Designing a nanobody against a bacterial chitosanase

The target is a bacterial chitosanase, an enzyme that cleaves the polysaccharide chitosan.

Target sequence: MKKWVSILMVMLVLLTGCSAHKQGTIKTGKLRATAFALVSSAENSTTDYPKQYAYIEDIGDGRGYTGGIIGFTSRTGDMFDVVRKYVELRPHHNGLVKYLSALKAVKGTDSHQGLGQPFEQAWQKAAHDKEFIAAQNAILNRQYLNVALRYARRDQLGPLGQYIYYDALVVHGPGTTHDKTSFQGIRRSAWRLAKTPAQGGDEGKYLNAFLDARTPIMKREKAHRDLSRLKVQRRLIREKKFNLQLPLRWTMYGDKYHLTEKDVLRLEKQSE

Starting nanobody sequence: EVQLVESGGGLVQAGGSLRLSCVASGIKFRGHRHAWYRQPPGNERDWVATIHHSKIFYADSVKGRFTVSRDNAKNTLYLQMNSLEPEDTATYYCWDRPNMIWGQGTLVTVSS

Folding the sequences together gives this model.
Amino acid sequence: MKKWVSILMVMLVLLTGCSAHKQGTIKTGKLRATAFALVSSAENSTTDYPKQYAYIEDIGDGRGYTGGIIGFTSRTGDMFDVVRKYVELRPHHNGLVKYLSALKAVKGTDSHQGLGQPFEQAWQKAAHDKEFIAAQNAILNRQYLNVALRYARRDQLGPLGQYIYYDALVVHGPGTTHDKTSFQGIRRSAWRLAKTPAQGGDEGKYLNAFLDARTPIMKREKAHRDLSRLKVQRRLIREKKFNLQLPLRWTMYGDKYHLTEKDVLRLEKQSE
Amino acid sequence: EVQLVESGGGLVQAGGSLRLSCVASGIKFRGHRHAWYRQPPGNERDWVATIHHSKIFYADSVKGRFTVSRDNAKNTLYLQMNSLEPEDTATYYCWDRPNMIWGQGTLVTVSS
């Protein structure tokens, strides 16, 4: 009786021990909204990322149109992927379907051929449809967030580390380990500086090593030279915000931000 | 409340110059992406120039003639327009990307 109960309690501790070590994820819920608000403060100078689903502009940077929650572009073709997904989710009464051929044709260029202001207005109108929001989220998840989370899981990173990886992947692209300027190349360089938690390393030390590896890449870009994104991320590590626990305060490019649980609940609801 | 107010428009002879201002209230321009757009009479709104951090981009039609600058202390965006041509006649709008807000516009008329 005692030995059998002791074996059962050890097995229960092992099972619950695995569950008790489970880390939260920025994939869904409040943690997603928190991570997206942080990234949006850097990308859009606002934590109001749900407003960005309607964004569409060409700023003359050679990427053609840039639009949506993470800046999908007509040049790279992820904007075409968003519109194609939207047509799949809403095959009837779809105001963007007529632009699919033009979006496909302009890939690799900054051309507006077959697009222009009518396309911009249709994009802005489509952002009122839950199917268009879902289409943007689907492409964002597949091409960016889920990729970052796969690497974060392999390294055993909590929500802060997942945000740091996601932010780097959005800015630099996934790339390969041989491209030192890509997310994968930066991650490979960071392994030379510190062990990941999966390798028995300290998470704070590893995340600082990742930021050290990212720093020279960021310095080459004029827009990132003040290193504001990395200063915020180092602050969060120093404050031990490894679970992105609210409230959060930070300065991004000279602007102060304050994010509360009430803010995050509002943002989450507006991005469903 | 976030507001953008353009000024400095008016009537000018071809070859002349104007300096437009966009004053923001309720936000700080620091680090924001801002743009100038213009709407010729009876036509669609056209992109003119964008400033984002330290990078500035211009439409081909205005390169070398127009210059964007920003004074963060005065919370003001500028558009210096030189060598003006009749086709530059338009209402000029300031755009704030984070809030997606337009100003009310300032009319520029370039006479031949």

The structures and binding effects described here all come from calculation, with no experiment behind them. Residues are numbered sequentially along each chain, not by an antibody convention.

The starting design uses all three complementarity-determining regions (CDRs) and part of its framework. In CDR1, G31 and H32 meet target S45, and R33 hydrogen-bonds to target Y55. In CDR2, T50 and F57 rest on target I59, and H53 on target Y253. In CDR3, R97, P98 and M100 cover parts of the target between N44 and Y55. Framework residues Y37, W47, E44 and R45 reach target E57, I59, G60 and Q117. Each mutant is made from, and compared with, the best design so far, called the template. All mutations are in the binder.

Mutant 1. With H to G at position 32, in CDR1, binding is predicted to hold. The histidine lies against target S45, whereas glycine, lacking a side chain, only grazes target S45 and D255. The ring apparently adds little in this setting. The template is unchanged.

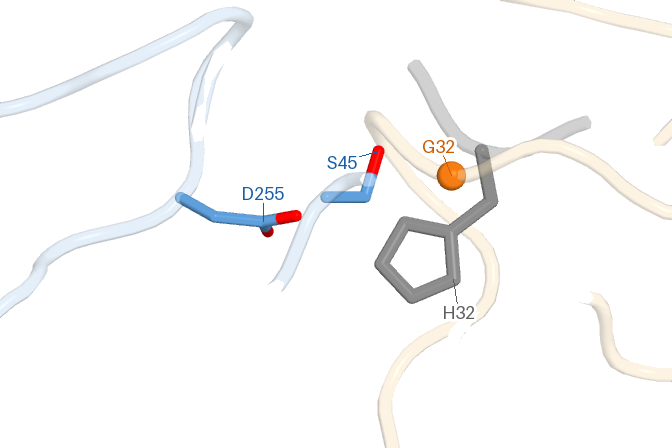
H to G at position 32 with target S45 and D255, showing the old side chain in gray, the new in orange and target residues in blue. Throughout, dashed lines are the polar contacts of just the one model drawn; only those that persist from model to model count as bonds in the text.

Mutant 2. R to Y at position 30, in CDR1, together with R to W at position 97, in CDR3, leaves a far weaker predicted binder. In the template, R30 only brushes target G254 and D255, but R97 hydrogen-bonds to target N44 and Q52 and lies against N44 and Y55. The mutant has no reliable modelled placement. A rigid indole may fit poorly where a flexible hydrogen-bond donor sat, but the two mutations cannot be separated. Both are discarded.

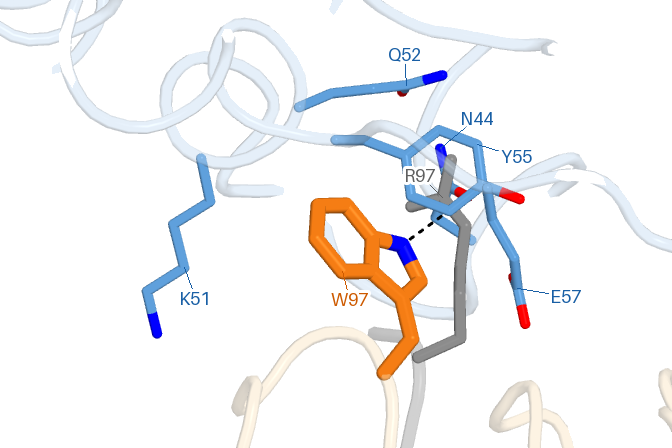
R to W at position 97 with target N44, K51, Q52, Y55 and E57.

Mutant 3. Following H to D at position 53, in CDR2, the target is expected to be bound about as well as by the template. Aspartate keeps the histidine's contact with target Y253 but brings a negative charge near target D226. Any repulsion seems to be tolerated. H53 stays.

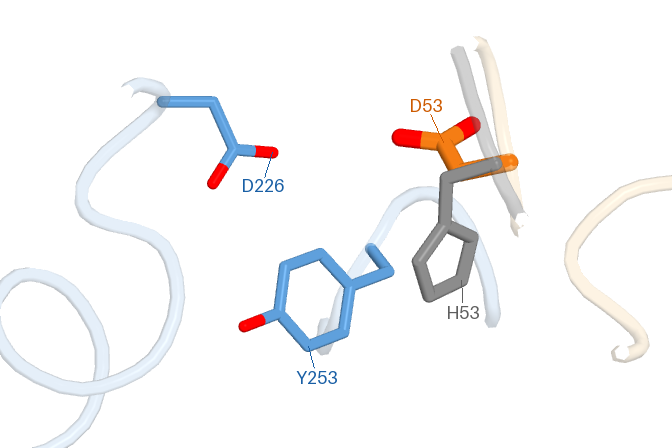
H to D at position 53 with target D226 and Y253, the old binder laid onto the new pose.

Mutant 4. W to K at position 95, in CDR3, seems to diminish predicted affinity. Tryptophan only skims target E57, and lysine skims I56 and E57 without forming a salt bridge. Binder R97 even gains a hydrogen bond to target Y55, so the contacts do not explain the loss. Perhaps the large ring supports the binder's own loop. W95 is retained.

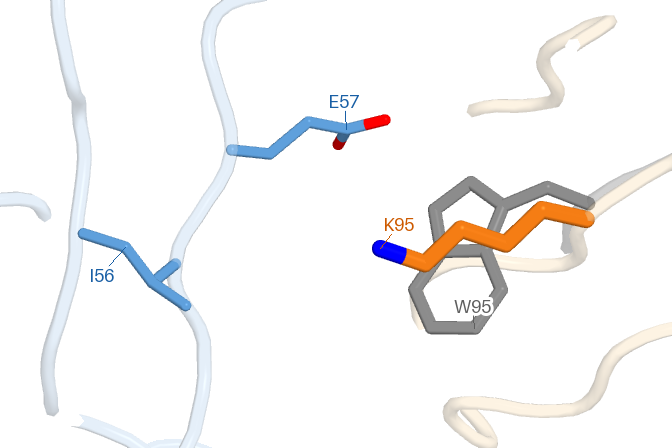
W to K at position 95 with target I56 and E57.

Mutant 5. Binding with P to T at position 98, in CDR3, is computed to stay about level. Proline rests against target N44, S45 and T46. Threonine keeps the last two contacts and hydrogen-bonds to the N44 backbone, while binder H32 loses its packing against S45. Gain and loss may cancel, and the template stands.

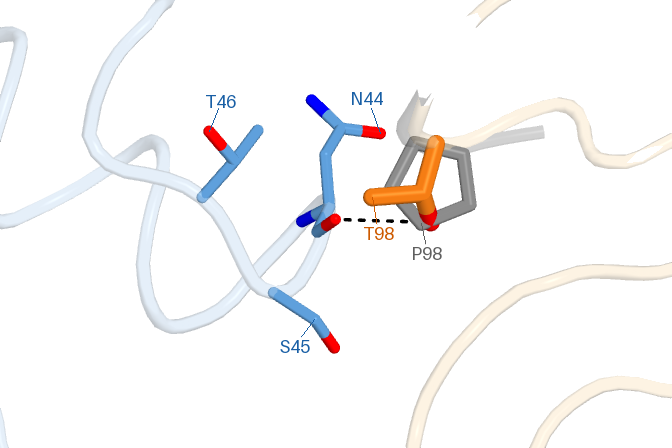
P to T at position 98 with target N44, S45 and T46.

Mutant 6. R to N at position 30, paired with N to E at position 99 in CDR3, leaves a roughly equal predicted binder. Both original residues make only glancing contacts. Now N30 hydrogen-bonds to target D255, and E99 forms a salt bridge with target K51. Such polar pairs can gain little, because each partner must give up contact with water. Neither mutation is kept.

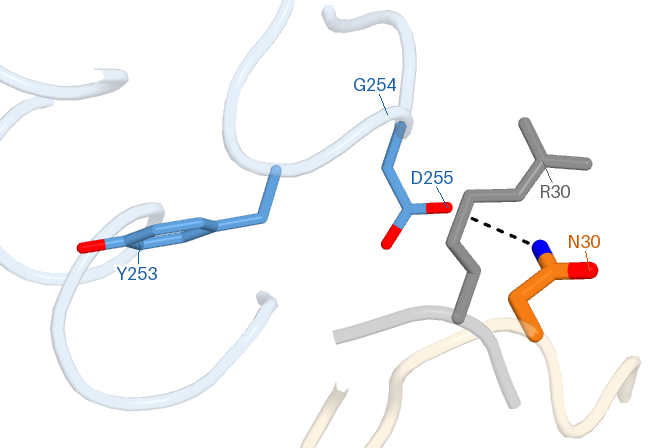
R to N at position 30 with target Y253, G254 and D255.

Mutant 7. After H to T at position 34, in CDR1, the target should be bound much as it is by the template, according to the prediction. Neither residue makes a lasting target contact. Elsewhere, binder S54 comes to rest on target K222, to no evident benefit. H34 remains.

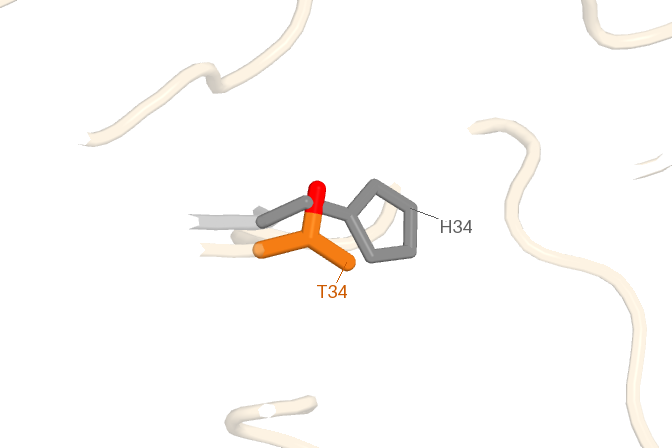
H to T at position 34, with no target residue close enough to be drawn.

Mutant 8. F to W at position 57, in CDR2, seems to leave predicted affinity intact. Both rings lie against target I59, a natural nonpolar partner for an aromatic face. The larger ring finds no additional partner, and the template keeps F57.

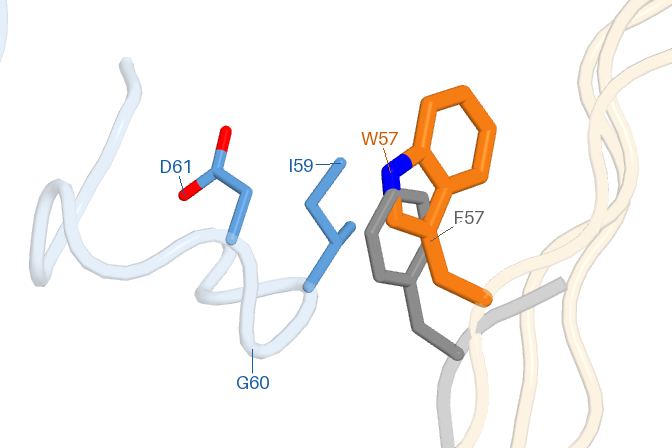
F to W at position 57 with target I59, G60 and D61.

Mutant 9. Binding with R to N at position 30, this time alone, is predicted to hold. Where arginine only brushes target G254 and D255, asparagine packs against D255 and hydrogen-bonds to it. The closer contact may merely compensate for removing a positive charge near that acid. R30 stays.

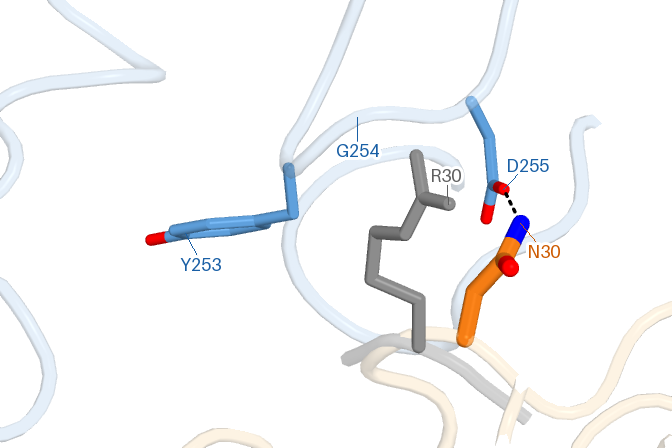
R to N at position 30 with target Y253, G254 and D255.

Mutant 10. N to Q at position 99 gives a binder modelled as about equally good. Glutamine extends the amide by one methylene group, yet it only grazes target K51, as asparagine does. The template is unchanged.

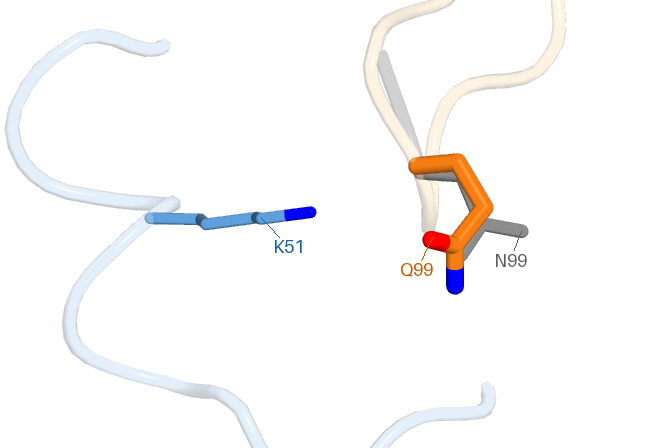
N to Q at position 99 with target K51.

Mutant 11. Following F to Y at position 57, the target is expected to be bound about as well as before. Tyrosine keeps the contact with target I59 and also reaches D61. All three aromatic residues perform alike here, suggesting that a ring against I59 is sufficient. The mutation is not adopted.

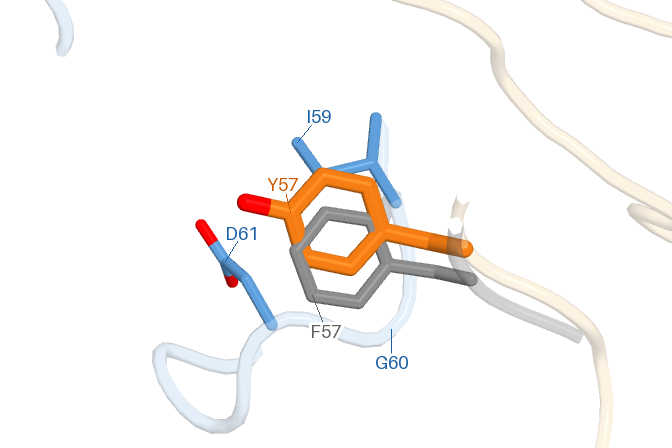
F to Y at position 57 with target I59, G60 and D61.

Mutant 12. A to R at position 35, in CDR1, seems to diminish predicted affinity sharply. Alanine makes only faint contact with target E57, and with arginine no dependable complex is modelled. Although the charges are complementary, there is probably no room for so long a side chain. A35 is retained.

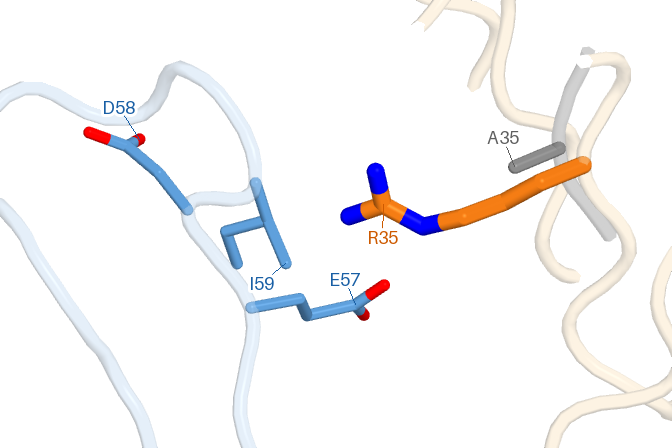
A to R at position 35 with target E57, D58 and I59.

Mutant 13. Binding with M to E at position 100, in CDR3, is predicted to worsen greatly. Methionine lies against target K51 and Y55, whereas the glutamate mutant cannot be placed with confidence. This patch probably needs a nonpolar partner for the tyrosine ring and the lysine's hydrocarbon stem, and a carboxylate would be costly to bury there. M100 stays.

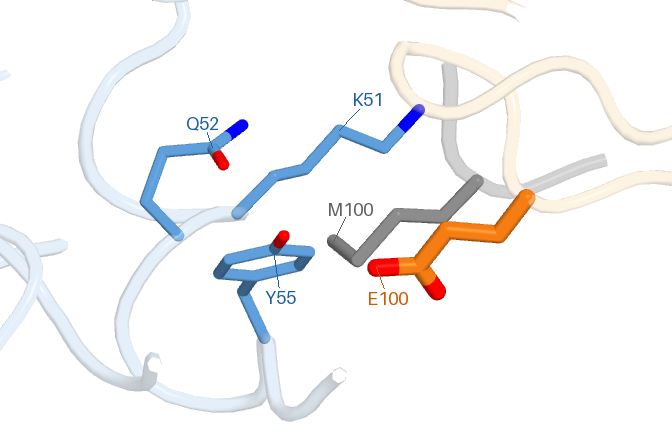
M to E at position 100 with target K51, Q52 and Y55.

Mutant 14. R to K at position 97, together with P to A at position 98, leaves a stronger predicted binder. Lysine preserves arginine's hydrogen bonds to target N44 and Q52 and its packing on Y55. It no longer packs against N44, but its backbone adds a hydrogen bond to Q52. Alanine rests only on target T46, where proline also met N44 and S45. The smaller pair may let CDR3 settle more comfortably, though neither mutation can be credited alone. This mutant becomes the template.

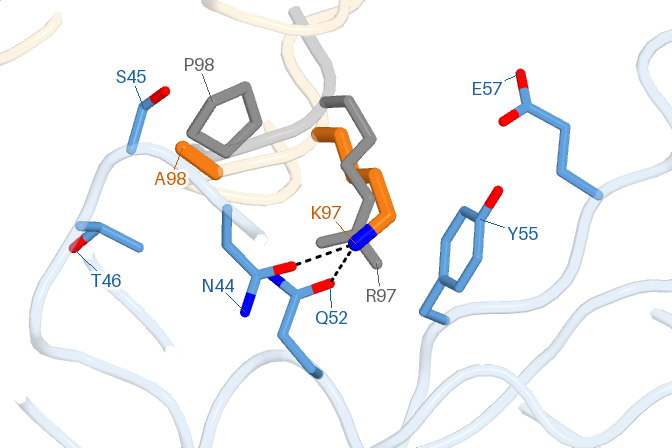
R to K at position 97 and P to A at position 98 with target N44, S45, T46, Q52, Y55 and E57.

Mutant 15. Following N to Q at position 99, the target is expected to be bound about as well as by the new template. Asparagine grazes target K51, glutamine grazes both K51 and T46, and binder A98 picks up contact with target S45. Position 99 again appears peripheral, and N99 remains.

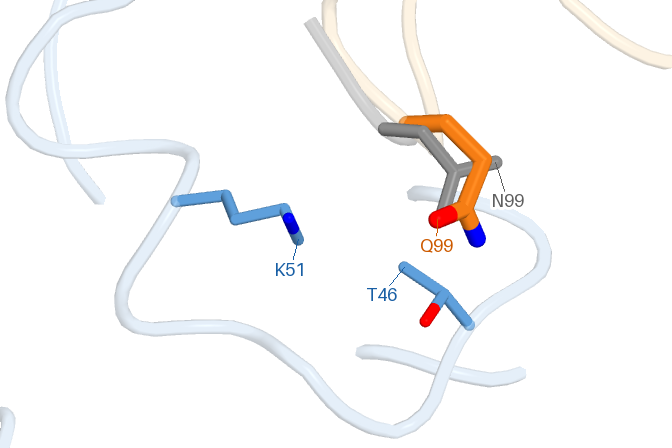
N to Q at position 99 with target T46 and K51.

Mutant 16. H to G at position 32 seems to enhance predicted affinity. In this template, histidine lies against target S45 and hydrogen-bonds to D255. Glycine instead hydrogen-bonds to S45 through its backbone. Binder K28 now packs against target S45 and D255 and hydrogen-bonds to the K256 backbone. Meanwhile, binder R30 loses a hydrogen bond to the target G254 backbone, and binder W95 loses contact with target Y55. Removing the ring plausibly lets CDR1 reseat. The same mutation makes little difference in mutant 1, so its value appears to depend on the altered CDR3. This mutant becomes the template.

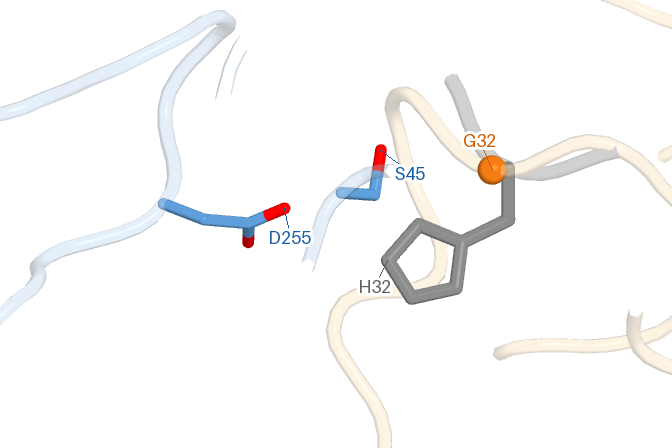
H to G at position 32 with target S45 and D255.

The best design overall carries G32, K97 and A98. It is predicted to bind far better than the starting design, and its interface is modelled with confidence.

Final sequence: EVQLVESGGGLVQAGGSLRLSCVASGIKFRGGRHAWYRQPPGNERDWVATIHHSKIFYADSVKGRFTVSRDNAKNTLYLQMNSLEPEDTATYYCWDKANMIWGQGTLVTVSS

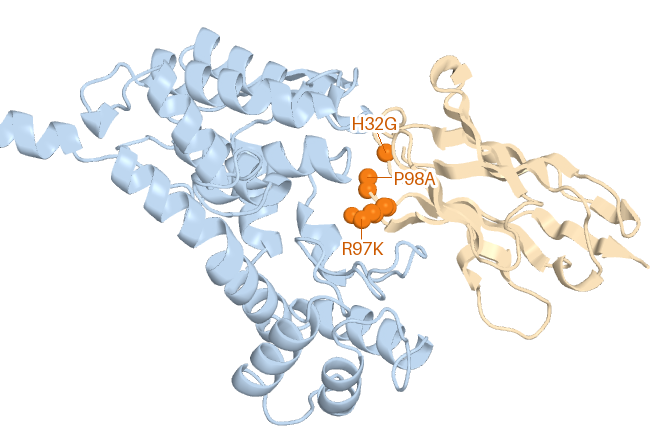
The whole final complex, with the target in pale blue, the binder in pale orange and the side chains that differ from the start as orange spheres.

For this target, the predictions favor a flexible, positively charged donor at binder position 97 for target N44 and Q52, with lysine beside a small alanine at 98 the best pairing tried. They also favor a nonpolar side chain at 100 against target K51, A54 and Y55. With that CDR3, glycine at 32 is preferred: it joins G31 in backbone hydrogen bonds to target S45, while K28 reaches target D255 to Y257.

Any of the aromatic rings tried at binder position 57 serves against target I59, alongside W47 and T50. Binder R33 and Y37 supply hydrogen bonds to target Y55 and E57, and E44 and R45 meet target Q117, though none of these is tested by mutation. Positions 34, 53 and 99 tolerate the substitutions tried, as does 30 with asparagine, and their new polar contacts bring no clear predicted gain.

The predictions argue against arginine at 35, glutamate at 100, lysine in place of W95, and the combination of Y30 with W97. A nearby opposite charge on the target is not reason enough to introduce a charged side chain.